# Binder design against the DUF7793 domain-containing protein of Marivirga atlantica

Target: MMNKTKLAKFFYPNERILVGTISDIEVNQQLLKDYLIELLNMLRTSESPLILINDISMARPLNAEQRLMVGEFIKKYKDDIEHSLQAMAYVVPNPSMQIVLENIFRVKSPPIHYELFTKYEEALSWCQNQMLSNNISF

Starting minibinder: MSRLIIRIPPDPDSDETVEVELDEEAAREIAKIASSVRRRLEELGLGGEFTDEEIVQAIFDAGPGAFKDFEDLIEQALEILRRR

A model of the two together, with the target as the first chain:
């Protein structure tokens, strides 16, 4: 049986928080497409809006075609994302990358309320506070 | 002046740009990355092909999709510039 390789692993620390951990593997078109579709399906089938921890600290870079695919996917499914995703925490590799990405994201903003962290535990704590708060921003 | 002001389109399809003011630490980090991109362009014989503004824009376009470290970001910014 051929191995079914996935770009990300998903789990729920609780009913409202979804963790997606991006694997340290080379990204191809099919892996990326399968990941995006899986994430969309998890968002669509949830009873309540989710809070996502997007752990990209080990992620490998996307090439130009892959970056375009992500952008087109977000544009196409914007309504699903906005209705189903309350907030997103990014776990990034280190503080220097966090500084740069915070400023890049001021221009190239994710479409959702977000925050960047260098540690998973901090991201989880933030997400838990989002659950207890009625502060929903778009 | 310790501030860096750059002009970046918020949407890759947009003709419009937004002025962004970077604090000193972010400006230093981004300037280091931009200098590395220019050095790599010079090694490829493309040193005069792009302005500093074009290099910084490529960094911002690459940033959301490039992770692990600044080498990944530099490589993806180079890819963007070389496709043009």
């Amino acid at each position: 049986m051929m191995n079914k390789t996935k770009l990300a692993k998903f789990f729920y620390p609780n009913e409202r928080i979804l963790v997606g951990t991006i694997s340290d593997i080379e990204v191809n078109q099919q892996l990326l497409k399968d990941y995006l579709i899986e994430l969309l399906n998890m968002l669509r089938t949830s009873e309540s809006p989710l809070i996502l921890i997007n752990d990209i600290s080990m992620a490998r870079p996307l090439n130009a075609e892959q970056r375009l695919m992500v952008g087109e996917f977000i544009k196409k499914y914007k309504d699903d994302i906005e209705h189903s995703l309350q907030a997103m925490a990014y776990v990034v590799p280190n503080p220097s990358m966090q500084i740069v990405l915070e400023n890049i994201f001021r221009v190239k903003s994710p479409p959702i309320h977000y925050e960047l962290f260098t540690k998973y535990e901090e991201a989880l704590s933030w997400c838990q506070n989002q659950m207890l708060s009625n502060n929903i921003s778009f | 002046m310790s501030r860096l002001i750059i002009r970046i389109p918020p949407d890759p399809d947009s003709d419009e740009t937004v002025e962004v003011e970077l604090d000193e630490e972010a400006a230093r980090e981004i300037a280091k990355i931009a200098s590395s991109v220019r050095r790599r362009l010079e090694e490829l014989g493309l040193g005069g092909e792009f302005t500093d503004e074009e290099i910084v824009q490529a960094i911002f376009d690459a940033g959301p999709g490039a992770f692990k470290d600044f080498e990944d970001l530099i490589e993806q910014a180079l890819e963007i510039l070389r496709r043009r």

All structures and binding outcomes here come from computational prediction, not measurement.

## 1. V20→L and E25→F

The starting design is the first parent, the running best to which replacements are made. Its V20, in strand 2, rests on target V107, and E25, in helix 1, on target I99. Predicted affinity is essentially unchanged, so the parent stays. L20 also reaches target N103 and R106 and F25 still covers I99, but binder D13 loses its salt bridge to target K75.

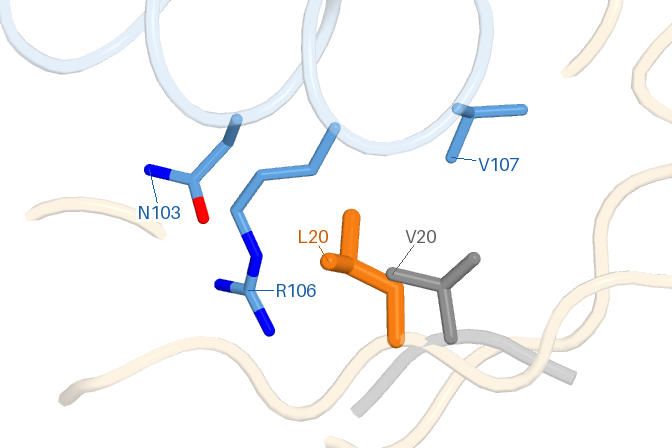
V20→L beside target N103, R106 and V107, with the old side chain gray, the new one orange and the target's residues blue. These views use one predicted model apiece and draw its polar contacts as dashes; only those that persist from model to model count as bonds in the text.

## 2. I59→F, F60→L and D69→Q

In helix 2, I59 grazes target I104, while F60 packs against I104 and V107; loop residue D69 skims target M97. The candidate is predicted to bind far more weakly, with no reliable pose. Leucine may cover the hydrophobic patch less fully than phenylalanine, though no replacement is isolated.

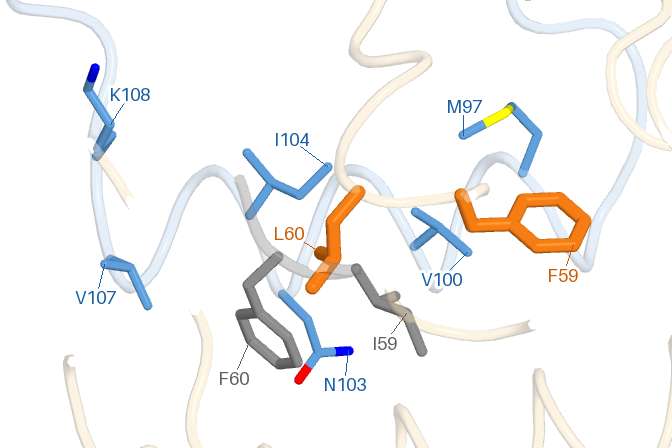
F60→L and I59→F near target I104 and V107.

## 3. L22→Y and E79→R

Strand residue L22 lies against target N103, and E79, in helix 3, brushes target N63, A64 and R67. Predicted affinity decreases sharply, and the binding geometry is uncertain. Tyrosine could crowd the strand, or arginine could repel target R67.

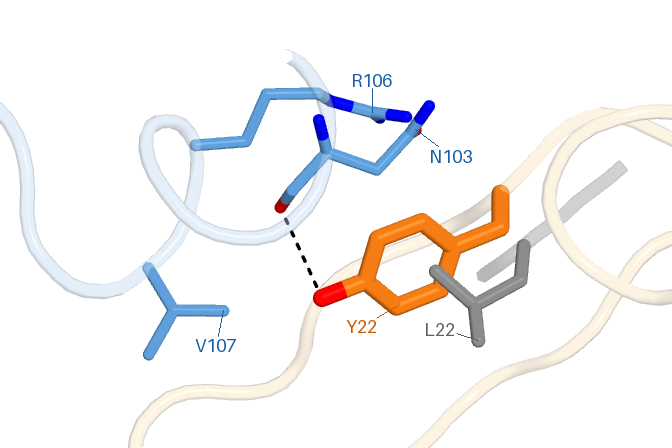
L22→Y near target N103, R106 and V107.

## 4. P10→L, F60→L and K68→A

Loop residue P10 lightly touches target V107 and K108, and F60 covers target I104 and V107. K68, another loop residue, forms a salt bridge with target D24 and leans on M58, close to the like-charged R60. Binding is predicted to be much weaker, without a dependable pose. Losing both the ring and the charge pair is a plausible cause.

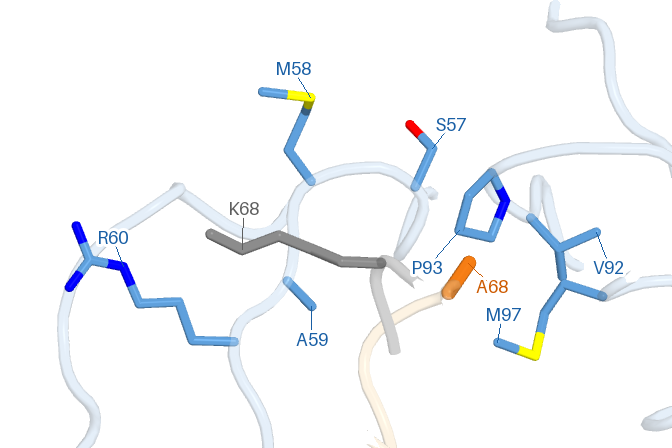
K68→A, laid onto the parent's pose, near target M58, A59 and R60.

## 5. E25→S, G65→N and D72→E

E25 contacts target I99, loop residue G65 makes a backbone hydrogen bond with target L62, and D72, in helix 3, rests on target P61. A large decrease in predicted affinity follows. S25 has no lasting contact, N65 loses the hydrogen bond, and E72 only grazes P61. Glycine may permit a backbone shape that other residues resist.

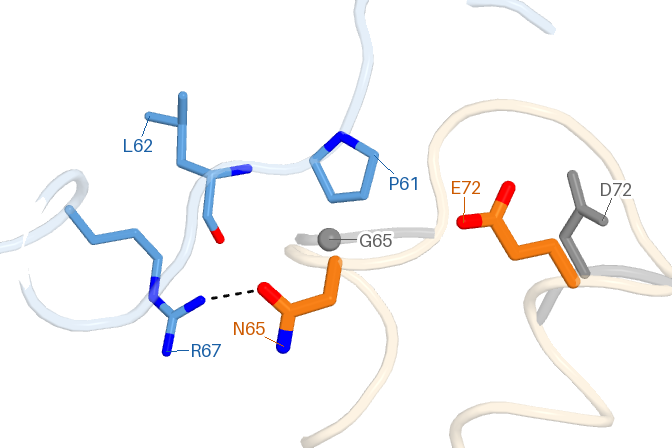
G65→N and D72→E near target P61, L62 and R67, with the parent laid onto the new pose.

## 6. E21→Q, I59→V and L73→I

E21, in strand 2, has a backbone hydrogen bond to target R106; I59 and helix 3 residue L73 skim target I104 and V100, respectively. This candidate is predicted to bind more weakly. I73 packs on target M97, but Q21 and V59 make no consistent contact, and binder P9 loses its hydrogen bond to target K108. The strands appear to sit less snugly.

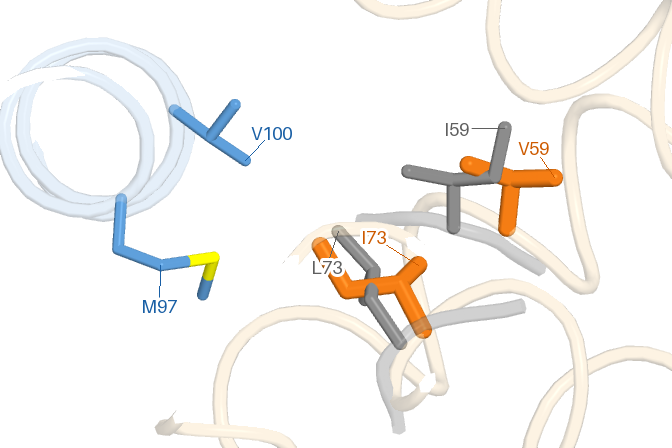
L73→I and I59→V near target M97 and V100.

## 7. F67→W and F70→W

Loop residue F67 packs against target I56 and A59, and F70, in helix 3, against target S96, M97 and V100. Predicted affinity decreases. The binder shifts: W67 takes over F70's patch and adds target P93 and N94, while W70 merely brushes S96. Binder I8 and F60 both leave target V107, suggesting that the larger rings fit at the expense of packing elsewhere.

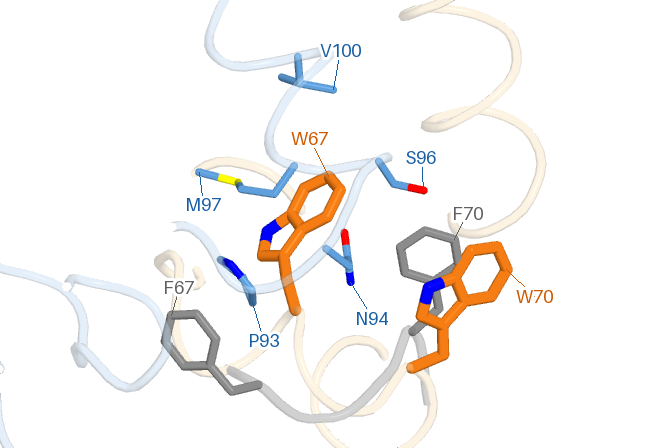
F67→W and F70→W near target P93, S96, M97 and V100, with the parent laid onto the new pose.

## 8. G65→F, F67→L and F70→R

These replacements affect G65's hydrogen bond to target L62, F67's packing on target I56 and A59, and F70's on target S96, M97 and V100. The candidate is predicted to bind much more weakly and has no trustworthy pose. Bulk at 65 and charge against a largely nonpolar patch are both likely liabilities.

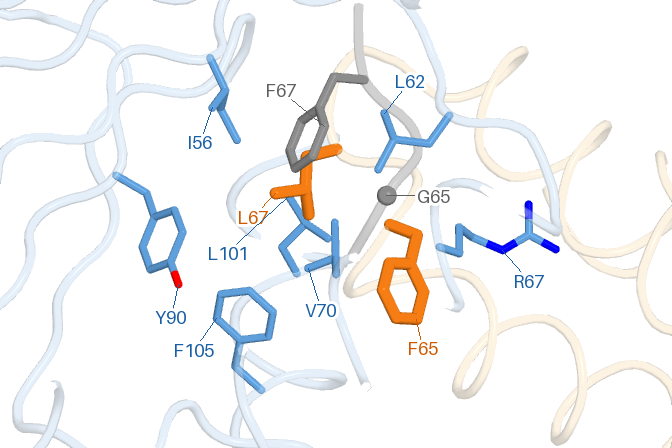
F67→L and G65→F near target I56, L62 and F105.

## 9. K68→D and F70→D

K68 pairs with target D24, and F70 covers target M97 and V100 beside S96. Predicted affinity decreases steeply. In a shifted pose, D68 sits near the equally negative D24, and D70 offers only a hydrogen bond to S96. Repulsion and lost hydrophobic packing probably compound each other.

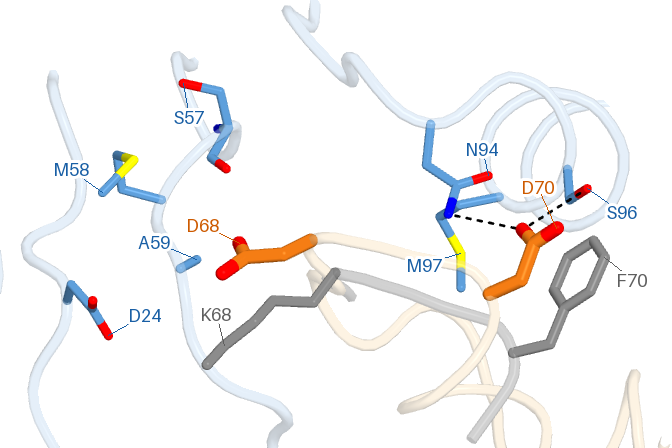
K68→D and F70→D near target D24, S96 and M97.

## 10. G65→A and K68→W

In the parent, G65 bonds to the backbone of target L62, and K68 engages target D24 and M58. Weaker binding is predicted. The binder moves, and W68 packs among target I22, A59 and L62, hydrogen-bonding to the backbone of R60. This apparently cannot offset losing the salt bridge, the G65 bond and binder P64's contact with target I104.

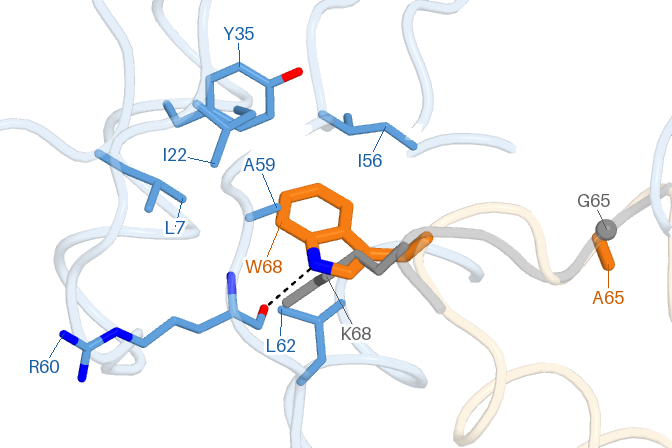
K68→W and G65→A near target I22, A59, R60 and L62, with the parent laid onto the new pose.

## 11. R3→S, P9→R and P10→K

R3, near the N-terminus, has no regular target contact. P9, in strand 1, makes a backbone hydrogen bond to target K108, and P10 skims V107 and K108. The candidate is predicted to bind more tightly and becomes the parent. S3 stays free, R9 keeps the bond, and K10 packs on V107 and adds its own backbone bond to K108. Unlike proline, lysine has a backbone NH to donate, which may help, though the replacements share the credit.

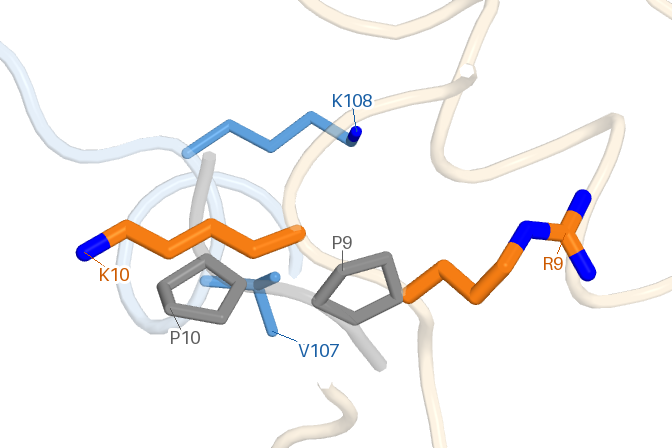
P10→K and P9→R beside target V107 and K108.

## 12. I30→T and A66→E

I30, in helix 1, lightly contacts target V100, and loop residue A66 rests on target I56. Predicted affinity decreases greatly, leaving the pose unresolved. Both replacements bring polar groups to nonpolar surfaces, and burying a glutamate could be especially costly.

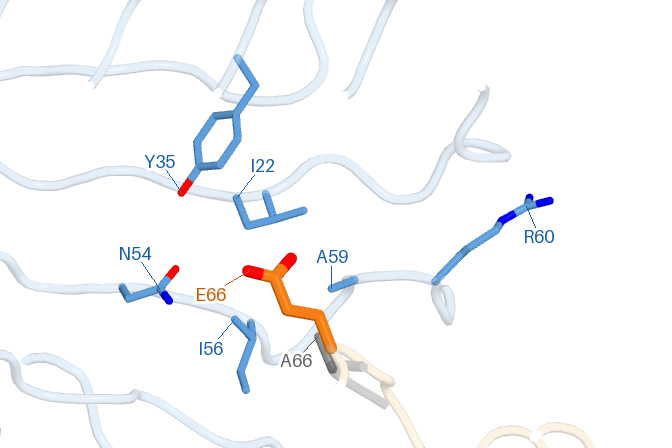
A66→E near target I22, Y35, I56 and A59.

## 13. K10→R, I59→R and I80→K

K10 engages target V107 and K108, I59 grazes target I104, and I80, in helix 3, now just touches target R67. The candidate is predicted to bind far more weakly, with no credible pose. Arginine at 59 may disturb the binder's core, and lysine at 80 may repel R67, so the milder K10→R cannot be judged.

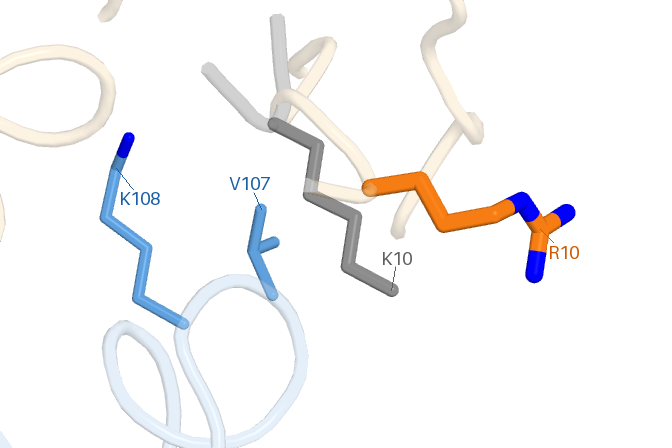
K10→R, laid onto the parent's pose, beside target V107 and K108.

## 14. A66→W and D69→T

A66 packs only on target I56, and D69 brushes target M97. Predicted affinity increases, and both replacements carry forward. W66 spreads across target L7, I22, V27, Y35, I56, A59 and L62, while T69 still only skims M97. Filling this hydrophobic pocket is the likeliest source of the gain, although tryptophan is not tested alone.

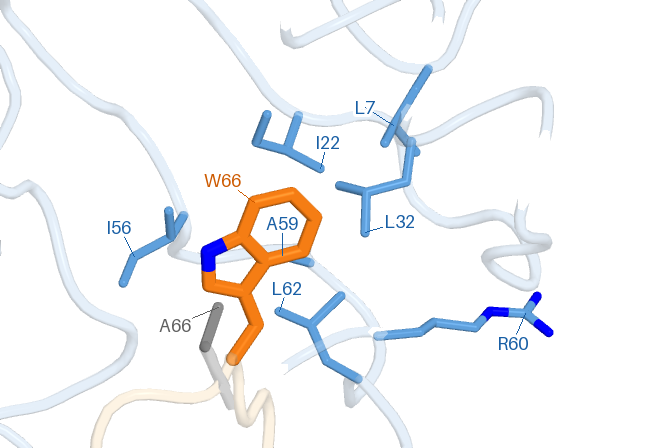
A66→W among target L7, I22, I56, A59 and L62.

## 15. F67→A, Q76→M and I80→V

In this parent, F67 lies on target P61 and M97. Q76, in helix 3, packs on P61 and hydrogen-bonds to target R67, which I80 grazes. The candidate is predicted to bind more tightly and is the new parent. A67 makes only light contacts, M76 keeps P61 without the hydrogen bond, and V80 still skims R67. Binder P64 regains target I104 and G65 its bond to target L62, so removing the ring beside W66 may let the loop settle.

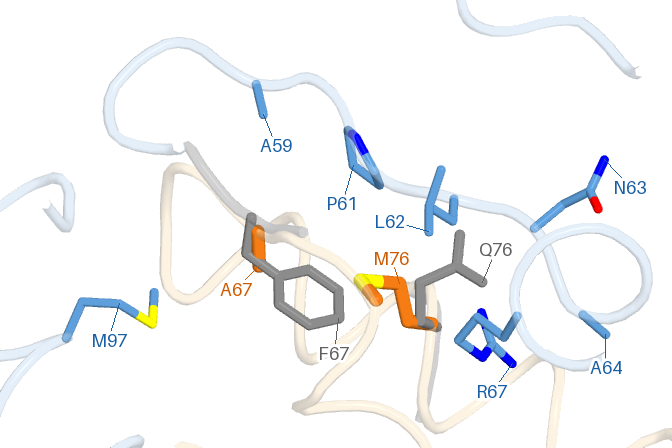
Q76→M and F67→A near target P61, R67 and M97.

## 16. A67→G and L73→A

A67 lightly touches target A59, P93 and M97, and L73 skims target V100. Predicted affinity decreases, so the parent stands. G67 keeps similar contacts, A73 loses touch with the target, and binder R9's hydrogen bond to target K108 disappears. These small changes explain little; a floppier loop or thinner binder core may contribute.

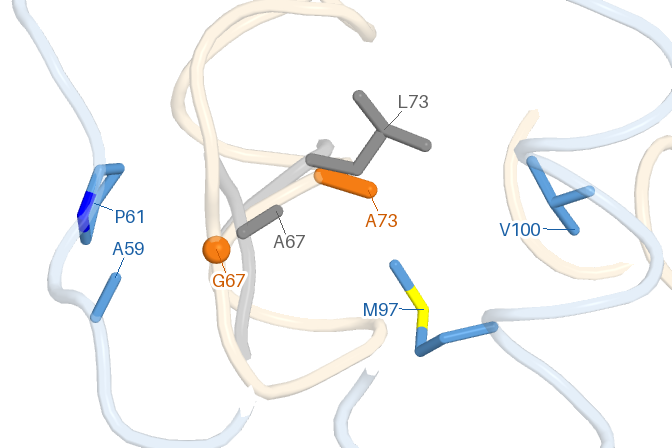
A67→G and L73→A near target A59, P61, M97 and V100.

## The best design

Candidate 15 is best overall, carrying R3→S, P9→R, P10→K, A66→W, F67→A, D69→T, Q76→M and I80→V. It is predicted to bind much more tightly than the starting design, with a confidently modelled interface.

Final sequence: MSSLIIRIRKDPDSDETVEVELDEEAAREIAKIASSVRRRLEELGLGGEFTDEEIVQAIFDAGPGWAKTFEDLIEMALEVLRRR

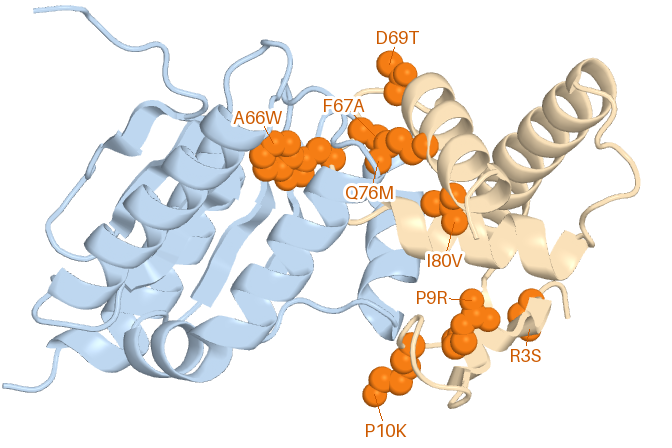
The final complex, with the target pale blue, the binder pale orange and side chains that differ from the start as orange spheres.

## What this target wants

The predictions favor a large aromatic at binder position 66, in the pocket around target I22, Y35, I56 and L62, with a small alanine at 67. They favor keeping binder F70 over target M97 and V100, and binder F60 and P64 against target I104. Polar anchors complete the interface: backbone bonds from binder 9 and 10 to target K108, 21 to R106 and G65 to L62, plus salt bridges from binder D61, K68 and E79 to target K108, D24 and R67, respectively.

The predictions disfavor charge at binder 66 or 70, positive residues facing target R67, and replacing binder I59, F60, G65, K68 or L73. Every candidate combines replacements, so these preferences remain inferences.